The target is a response regulatory domain-containing protein from Pseudomonadota: MRILLVDDDPFMLSMLADMLEDLGQLNVRSESDARQALLVLPQYRPDLLVCDLSMPEMDGIEFLRKAADSHFGGTVALLSGMDAGIRQAAETLARAHGLTLLGTIAKPATPAALAELLTQAAARRAG

The starting antibody Fv, with heavy (HC) and light (LC) chains each numbered sequentially: VH: EVQLQESGPSLVKPSQTLSLTCSVTGVSITNKLLNWIRKFPGNKFEYMGYISNSGSTKYNPSLKSRISFTRDTSKNQFYLKLNSVTTEDTATYYCAIGPTPIWGAGTTVTVSS VL: DVVMTQSPVSLPVSLGDQASISCRSSQSLLRYFGQIYLHWFLQKPGQSPKLLIYKASNRASGVPDRFSGSGSGTDFTFKISRVEAEDLGVYFCFQTVQAPITFGGGTKLEIK

Computed backbone of the complex, before any changes:
């Protein structure tokens, strides 16, 4: 499974990558710039995209829209410190554009939540 | 086994530029968080800044525009340049990678006339 | 910036004693997926830092089990169950939750 992490905080990226490695995920790529991440999508073709909603140059909702416009076919999970209304808007946007949203995870999240997300992503690939 | 080793001059004159190299073996520096840290006499550590996984840089504001970091992923090395040094820049300089992080051995640099 | 406050500054012990060092952060380090990026290292004169404990409670490779770490949130403790002569030096806590990486002031472990 190829995983792309998108978060403008490189310490967050480093920690997420570390946690994913501990959970047995070896194909992890990190991008701290949302525009660069959009360029990477068609080349890396991730099975799972993990994206922070709170990015300064391009918020996660705008990022998801642009990913959908480039026909990203993988699954998406969102990391957010934002309220339920913003999570609902992101879910609605993802469905409207045909993205498979596995869920949104409030920061901080548990290793168990991340492991469950990986299980759901693996099930969707097989299905 | 992952190993980091700093290299560069041990003595630099005031007003000169300090240049250090971190050589990494055992892991690729591509897509890793790359850090520079220094320790002053008296056991005081200062975080100098990072090169992000995407290659962008951020520096400690206390170093203003005197500092720059670059990397060469083909050589698996990253670099520190500190301009216009003074005796207050005398320290042991460390490179470090990742979130725990893995530290280099450190190199002591003395700034003296 | 996260301020790290470490105590005591100096910890005189006899060999074989238990040693305990405290580290407190100005804000919670309990973040990302329930992981705490608070670490402890030992520095001996003329040597590079030796990582002992990472992520609050995990011993680094090759570190004896007499070393342990605990704590959560803002309060952290490092312990040595039986101090040996090779354990003498200066112990530091530090956090890698966010930039800038910040360090405790150090605790010098020394013989009474």
């Amino acid at each position: 499974m190829r995983i792309l992490l998108v978060d403008d905080d490189p310490f967050m990226l480093s920690m997420l990558a570390d946690m994913l490695e501990d959970l047995g995920q070896l194909n992890v790529r990190s991008e701290s710039d949302a525009r660069q991440a959009l360029l990477v999508l068609p080349q890396y073709r991730p099975d799972l995209l993990v994206c922070d909603l709170s990015m300064p140059e391009m918020d996660g909702i705008e990022f998801l829209r642009k990913a959908a416009d480039s026909h990203f076919g993988g699954t998406v999970a969102l990391l957010s410190g934002m309220d339920a209304g913003i999570r609902q808007a992101a879910e609605t946007l993802a469905r409207a554009h045909g993205l498979t949203l596995l869920g949104t995870i409030a920061k901080p999240a548990t290793p168990a939540a991340l492991a469950e997300l990986l299980t759901q992503a693996a099930a969707r690939r097989a299905g | 086994e992952v190993q980091l080793q700093e290299s560069g001059p041990s003595l630099v004159k005031p007003s000169q530029t300090l240049s250090l190299t971190c050589s990494v073996t055992g892991v690729s520096i591509t897509n890793k968080l790359l850090n520079w840290i220094r320790k002053f006499p008296g056991n005081k550590f200062e975080y100098m800044g990072y090169i992000s996984n995407s290659g962008s840089t951020k520096y400690n504001p206390s170093l203003k525009s005197r500092i720059s970091f670059t990397r060469d992923t083909s050589k698996n090395q990253f670099y520190l340049k500190l301009n216009s040094v003074t005796t207050e820049d005398t320290a042991t300089y460390y490179c470090a990678i990742g979130p725990t992080p893995i530290w280099g051995a450190g190199t002591t640099v003395t700034v003296s006339s | 910036d996260v301020v790290m406050t470490q105590s005591p500054v100096s910890l005189p012990v006899s060999l074989g004693d238990q040693a305990s060092i405290s580290c407190r952060s100005s804000q919670s380090l309990l973040r990302y997926f329930g992981q705490i990026y608070l670490h402890w290292f030992l520095q001996k004169p003329g040597q590079s830092p030796k990582l002992l404990i990472y992520k609050a409670s995990n011993r680094a490779s090759g570190v004896p089990d007499r070393f342990s770490g605990s704590g959560s949130g803002t309060d952290f403790t490092f312990k040595i169950s039986r101090v040996e002569a090779e354990d003498l030096g200066v112990y530091f806590c530090f956090q890698t939750v966010q930039a800038p990486i910040t360090f405790g002031g150090g605790t010098k472990l020394e013989i009474k």

Every structure and outcome here is a computer prediction, not a measurement.

HC Y50V changes a CDR-H2 tyrosine that rests against target P10 and F11. Is that good or bad for predicted binding?

Result: Bad, by a wide margin. The variant cannot be placed reliably on the target. Valine is probably too small to cover these hydrophobic residues.

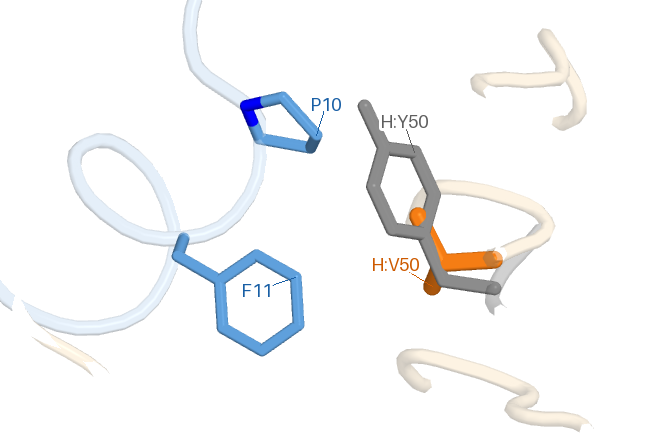
HC Y50V beside target P10 and F11, with the old side chain gray, the new one orange and target residues blue. Here and below, any dashes link polar atoms that lie close in one sampled model; a bond that most other predictions lack is treated as absent in the text.

LC V97T puts a hydroxyl on a CDR-L3 residue that only grazes target F11 and M15. Does this variant retain less predicted affinity than the running best?

Result: No, it is predicted to hold more, and becomes the running best. Threonine's own contacts stay faint, but HC P99 now meets target M15, LC L30 meets target P108, and LC R31 meets target M12. The benefit may come from how the surrounding loops settle.

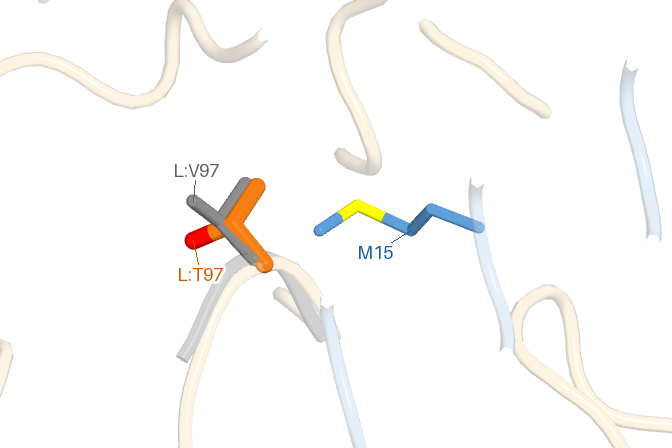
LC V97T beside target M15.

LC Y37S replaces a CDR-L1 tyrosine that lies against target M15 and hydrogen-bonds to target D18. How does modelled binding respond?

Result: It is severely impaired, and no dependable bound structure emerges. Serine keeps a hydroxyl, but likely cannot reach as far or replace the ring's packing.

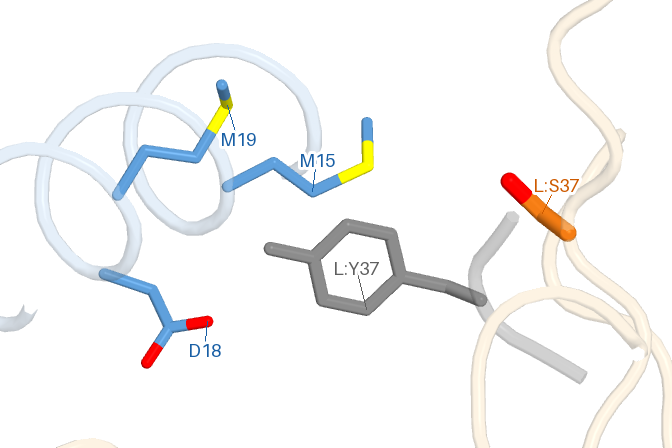
LC Y37S, laid onto the earlier design's pose, with target M15, D18 and M19.

HC N53L removes a CDR-H2 amide that hydrogen-bonds to the backbone of target S30. Is the variant expected to hold on more tightly?

Result: Seemingly not; its predicted grip loosens. Leucine touches target L13, S14 and S30, and HC K32 gains a salt bridge to target E21, while HC S52 leaves target P10. The added hydrophobic contact apparently does not compensate for a side chain unable to hydrogen-bond.

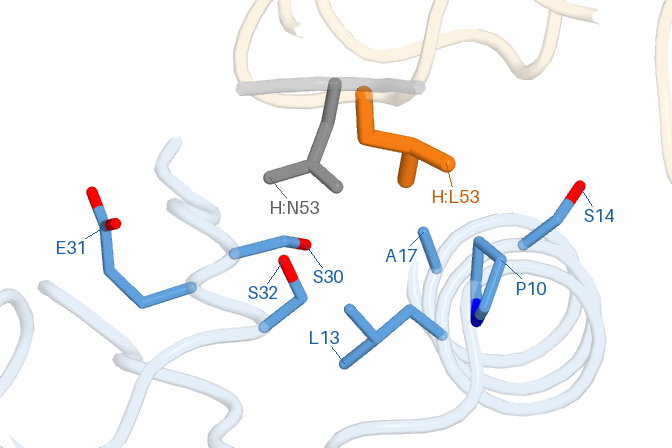
HC N53L with target residues including P10, L13, S14 and S30.

LC G34A adds a methyl group to a CDR-L1 glycine whose backbone hydrogen-bonds to that of target A109. Does this leave predicted binding better or worse?

Result: Better, and the change is carried forward. Alanine keeps the bond and contacts target T110. LC Y32 gains hydrogen bonds to target D9 and the A109 backbone, although LC L30 and LC R31 lose contacts. The methyl may help seat CDR-L1 against the target's loop.

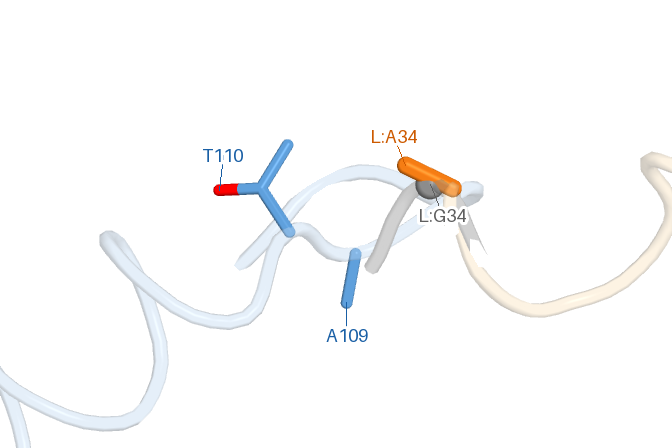
LC G34A beside target A109 and T110.

HC N53Q lengthens the asparagine, which in the running best simply leans on target S30. Good or bad for computed binding?

Result: Good, so this variant takes over as the running best. Glutamine hydrogen-bonds to the backbone of target P10 and fits against P10, L13 and S30. HC S52 and HC S54 gain hydrogen bonds to target S32 and E31, respectively. The extra carbon plausibly brings the amide within reach of a new partner.

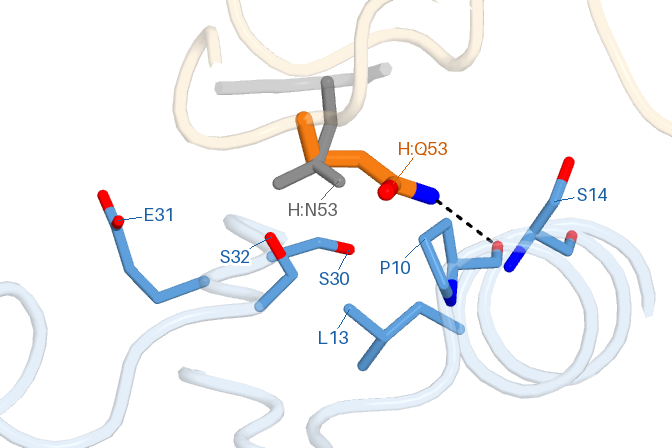
HC N53Q with target residues including P10, L13, S30, E31 and S32.

LC Y37V removes a tyrosine that now presses against target M15 and D18, hydrogen-bonding to D18 and the M15 backbone. Does the variant retain less predicted affinity?

Result: Yes, it is predicted to retain far less. Valine still touches target M15 but makes neither bond, and neighbouring contacts fall away. A new salt bridge from LC R31 to target D9 does not rescue it. Hydrophobic contact alone seems insufficient here.

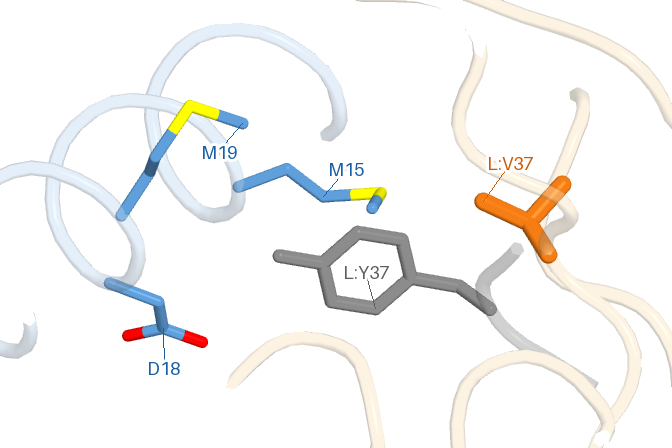
LC Y37V beside target M15, D18 and M19.

LC R31K swaps one positive side chain for another at a CDR-L1 position that just brushes target P108. What happens to modelled binding?

Result: It is essentially unchanged, and arginine stays. Lysine skims target K107, while LC Q35 picks up target M19. Neither side chain appears to contribute much.

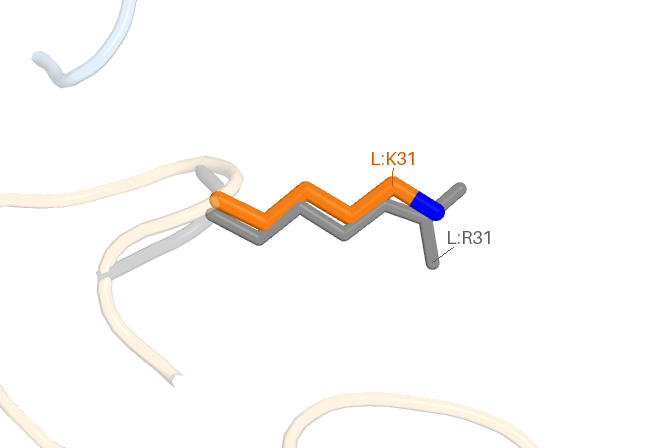
LC R31K, with no target residue near enough to draw.

HC Q53T shortens the glutamine that bonds to the target's P10 backbone and contacts its P10, L13 and S30. Is a tighter hold predicted?

Result: No; the modelled grip loosens sharply. Threonine contacts only target S14, and HC S52 loses target P10 and S32, although HC K32 pairs with target E21. With both leucine and threonine falling short, this position seems to prefer an amide, ideally the longer one.

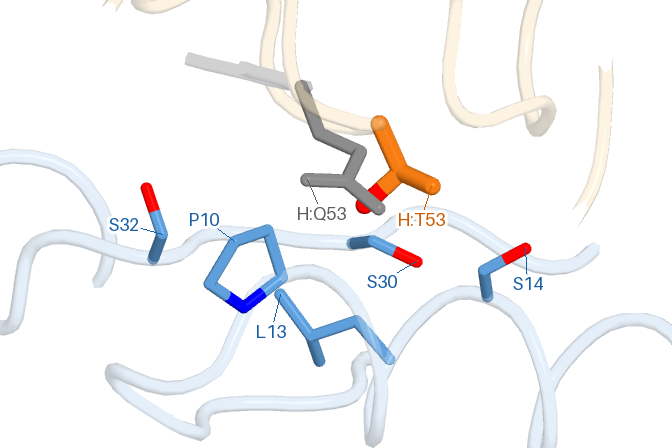
HC Q53T beside target P10, L13, S14, S30 and S32.

LC F33Y adds a hydroxyl to a CDR-L1 ring nestled among target M12, M15, L16, M19 and A109. Is predicted binding better or worse than in the running best?

Result: Neither; it looks about equal, so phenylalanine remains. Tyrosine keeps those contacts and hydrogen-bonds to the backbone of target M12, but LC Y32 loses its bond to target D9. The gain and loss may cancel.

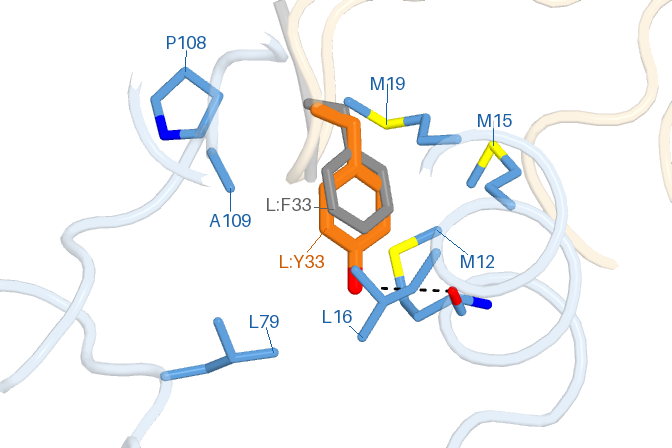
LC F33Y with target residues including M12, M15, L16, M19 and A109.

HC S52P replaces a CDR-H2 serine that touches target P10 and hydrogen-bonds to target S32. Is this good or bad for predicted binding?

Result: Bad. Proline still meets target P10, but the hydrogen bond disappears and HC L33 loses its own contact with that residue. The missing hydroxyl is a likely cause, though proline's constrained backbone could also matter.

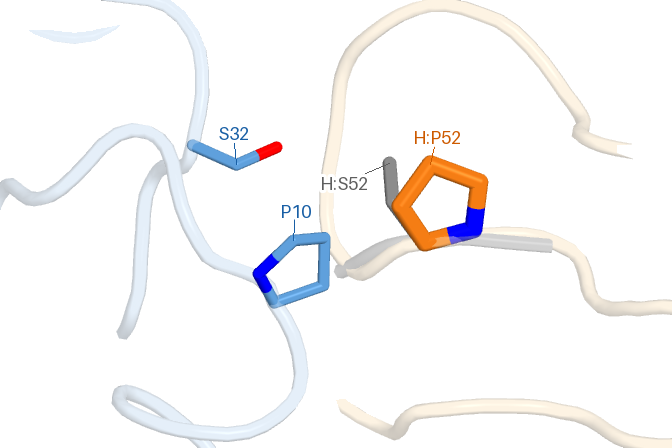
HC S52P beside target P10 and S32.

LC L30D introduces a negative charge in CDR-L1, where leucine hardly reaches target P108. Is this variant expected to retain less affinity?

Result: No, predicted affinity is about the same, and the change is not kept. Aspartate is just as peripheral, which probably explains the tolerance. LC Y32 again gives up its hydrogen bond to target D9 at no evident cost.

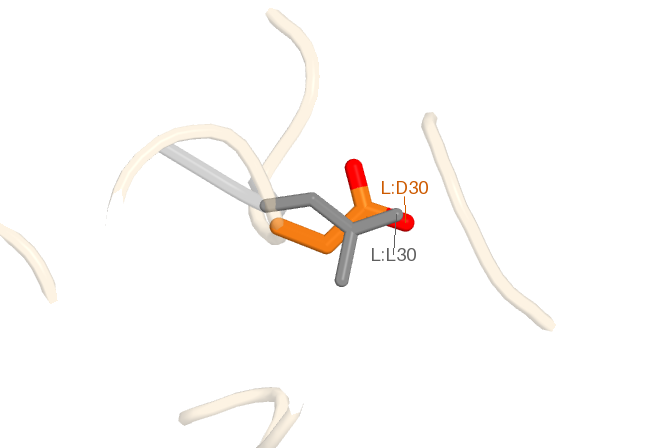
LC L30D, with no target residue close enough to show.

LC T96S trims a methyl from a CDR-L3 threonine at the fringe of target F11 and M15. How does computed binding fare?

Result: It is effectively unchanged, and the running best stands. Serine makes the same glancing contacts, while LC Q35 and LC Y37 lose packing against target P111 and D18, respectively. The methyl seems dispensable.

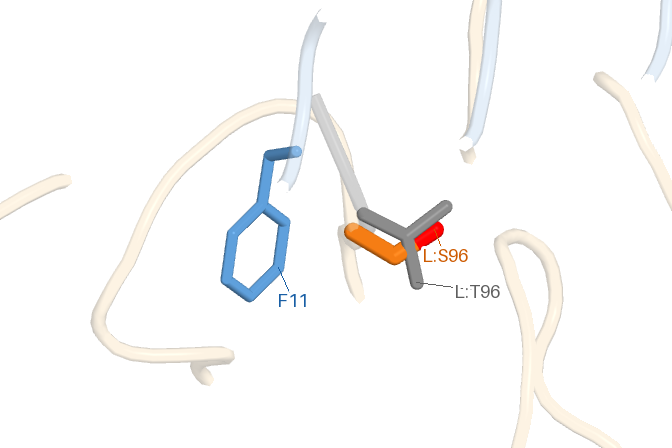
LC T96S beside target F11.

LC Y37H substitutes a smaller ring for the tyrosine that contacts and hydrogen-bonds to target M15 and D18. Does the modelled variant hold on more tightly?

Result: Seemingly not; its predicted grip is much looser. The antibody shifts, leaving histidine just grazing target D9. Some new contacts form, but HC Y50 loses target F11, and HC S52 loses target P10 and S32. Like serine and valine, histidine presumably lacks tyrosine's combination of broad surface and far-reaching hydroxyl.

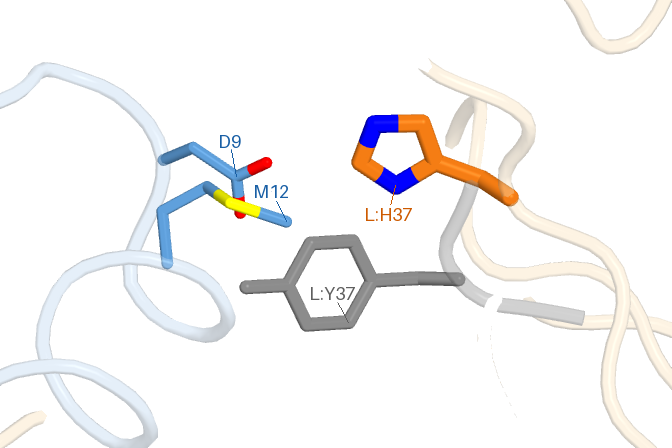
LC Y37H, with the old binder laid onto the new pose, beside target D9 and M12.

LC Y32K replaces a CDR-L1 tyrosine that contacts target D9, M12 and M15, hydrogen-bonds to D9, and pairs backbones with target A109. Does predicted binding get better or worse?

Result: Neither; it comes out about level, and tyrosine stays. Lysine retains target M12 and the backbone bond but sits near the like charge of target K107. A new salt bridge between LC R31 and target D9 may offset the drawbacks.

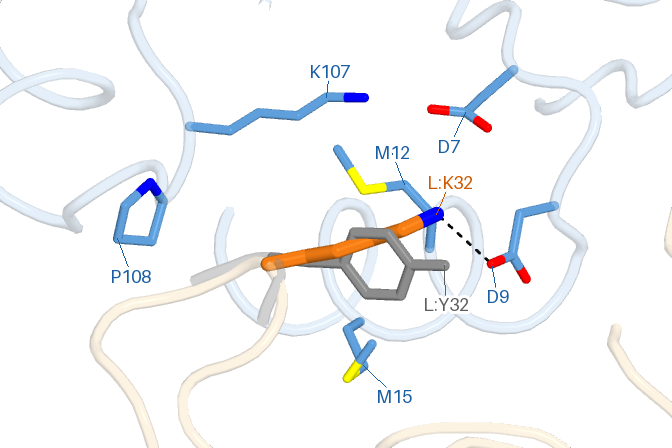
LC Y32K with target residues including D9, M12, M15 and K107.

LC T97V restores the original valine in place of a threonine that now sits against target M15. Good or bad for modelled binding?

Result: Bad. Valine makes no consistent target contact, LC A34 loses its links to target A109 and T110, and LC Q35 leaves target P111. Since the two side chains are similar in shape, threonine's hydroxyl likely helps position the light-chain loops, though the contacts do not reveal how.

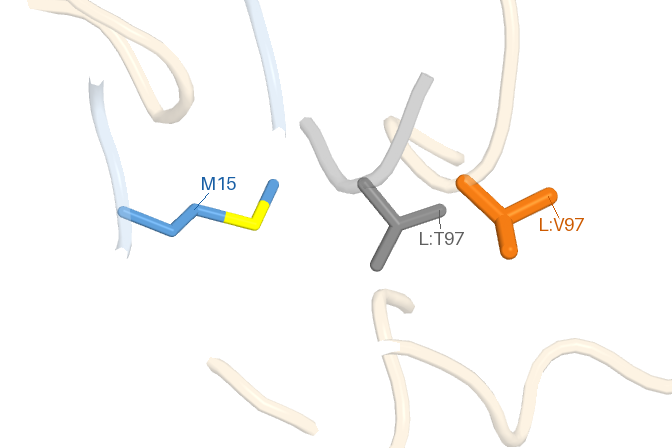
LC T97V beside target M15.

The overall best design carries LC V97T + LC G34A + HC N53Q and is predicted to bind far better than the start: VH: EVQLQESGPSLVKPSQTLSLTCSVTGVSITNKLLNWIRKFPGNKFEYMGYISQSGSTKYNPSLKSRISFTRDTSKNQFYLKLNSVTTEDTATYYCAIGPTPIWGAGTTVTVSS VL: DVVMTQSPVSLPVSLGDQASISCRSSQSLLRYFAQIYLHWFLQKPGQSPKLLIYKASNRASGVPDRFSGSGSGTDFTFKISRVEAEDLGVYFCFQTTQAPITFGGGTKLEIK

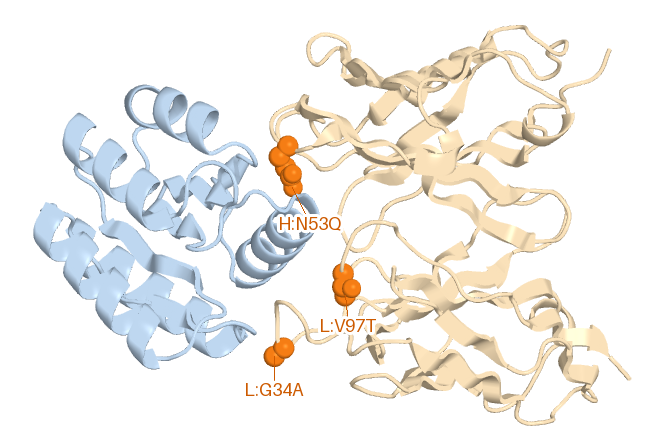
The final complex, with the target pale blue, the binder pale orange and side chains that differ from the start as orange spheres.

For this target, the predictions favor aromatic side chains against the hydrophobic face of its P10–M19 helix, backed by well-placed hydrogen bonds. They favor keeping LC Y37 at target M15 and D18, and HC Y50 over target P10 and F11. Either phenylalanine or tyrosine suits LC 33, among the target's methionines. LC K55 forms salt bridges with target D18 and D22, though no variant tests it.

Around that core, they favor a long amide at HC 53 to reach the target's P10 backbone, serine at HC 52 for target S32, alanine at LC 34 beside target A109 and T110, and threonine over valine at LC 97. LC 30, 31, 32 and 96 tolerate the changes tried.

The changes to avoid are shrinking LC Y37 or HC Y50 and removing the hydrogen-bonding groups of HC S52 or HC Q53. Where a new salt bridge accompanies such a loss, it does not restore predicted binding.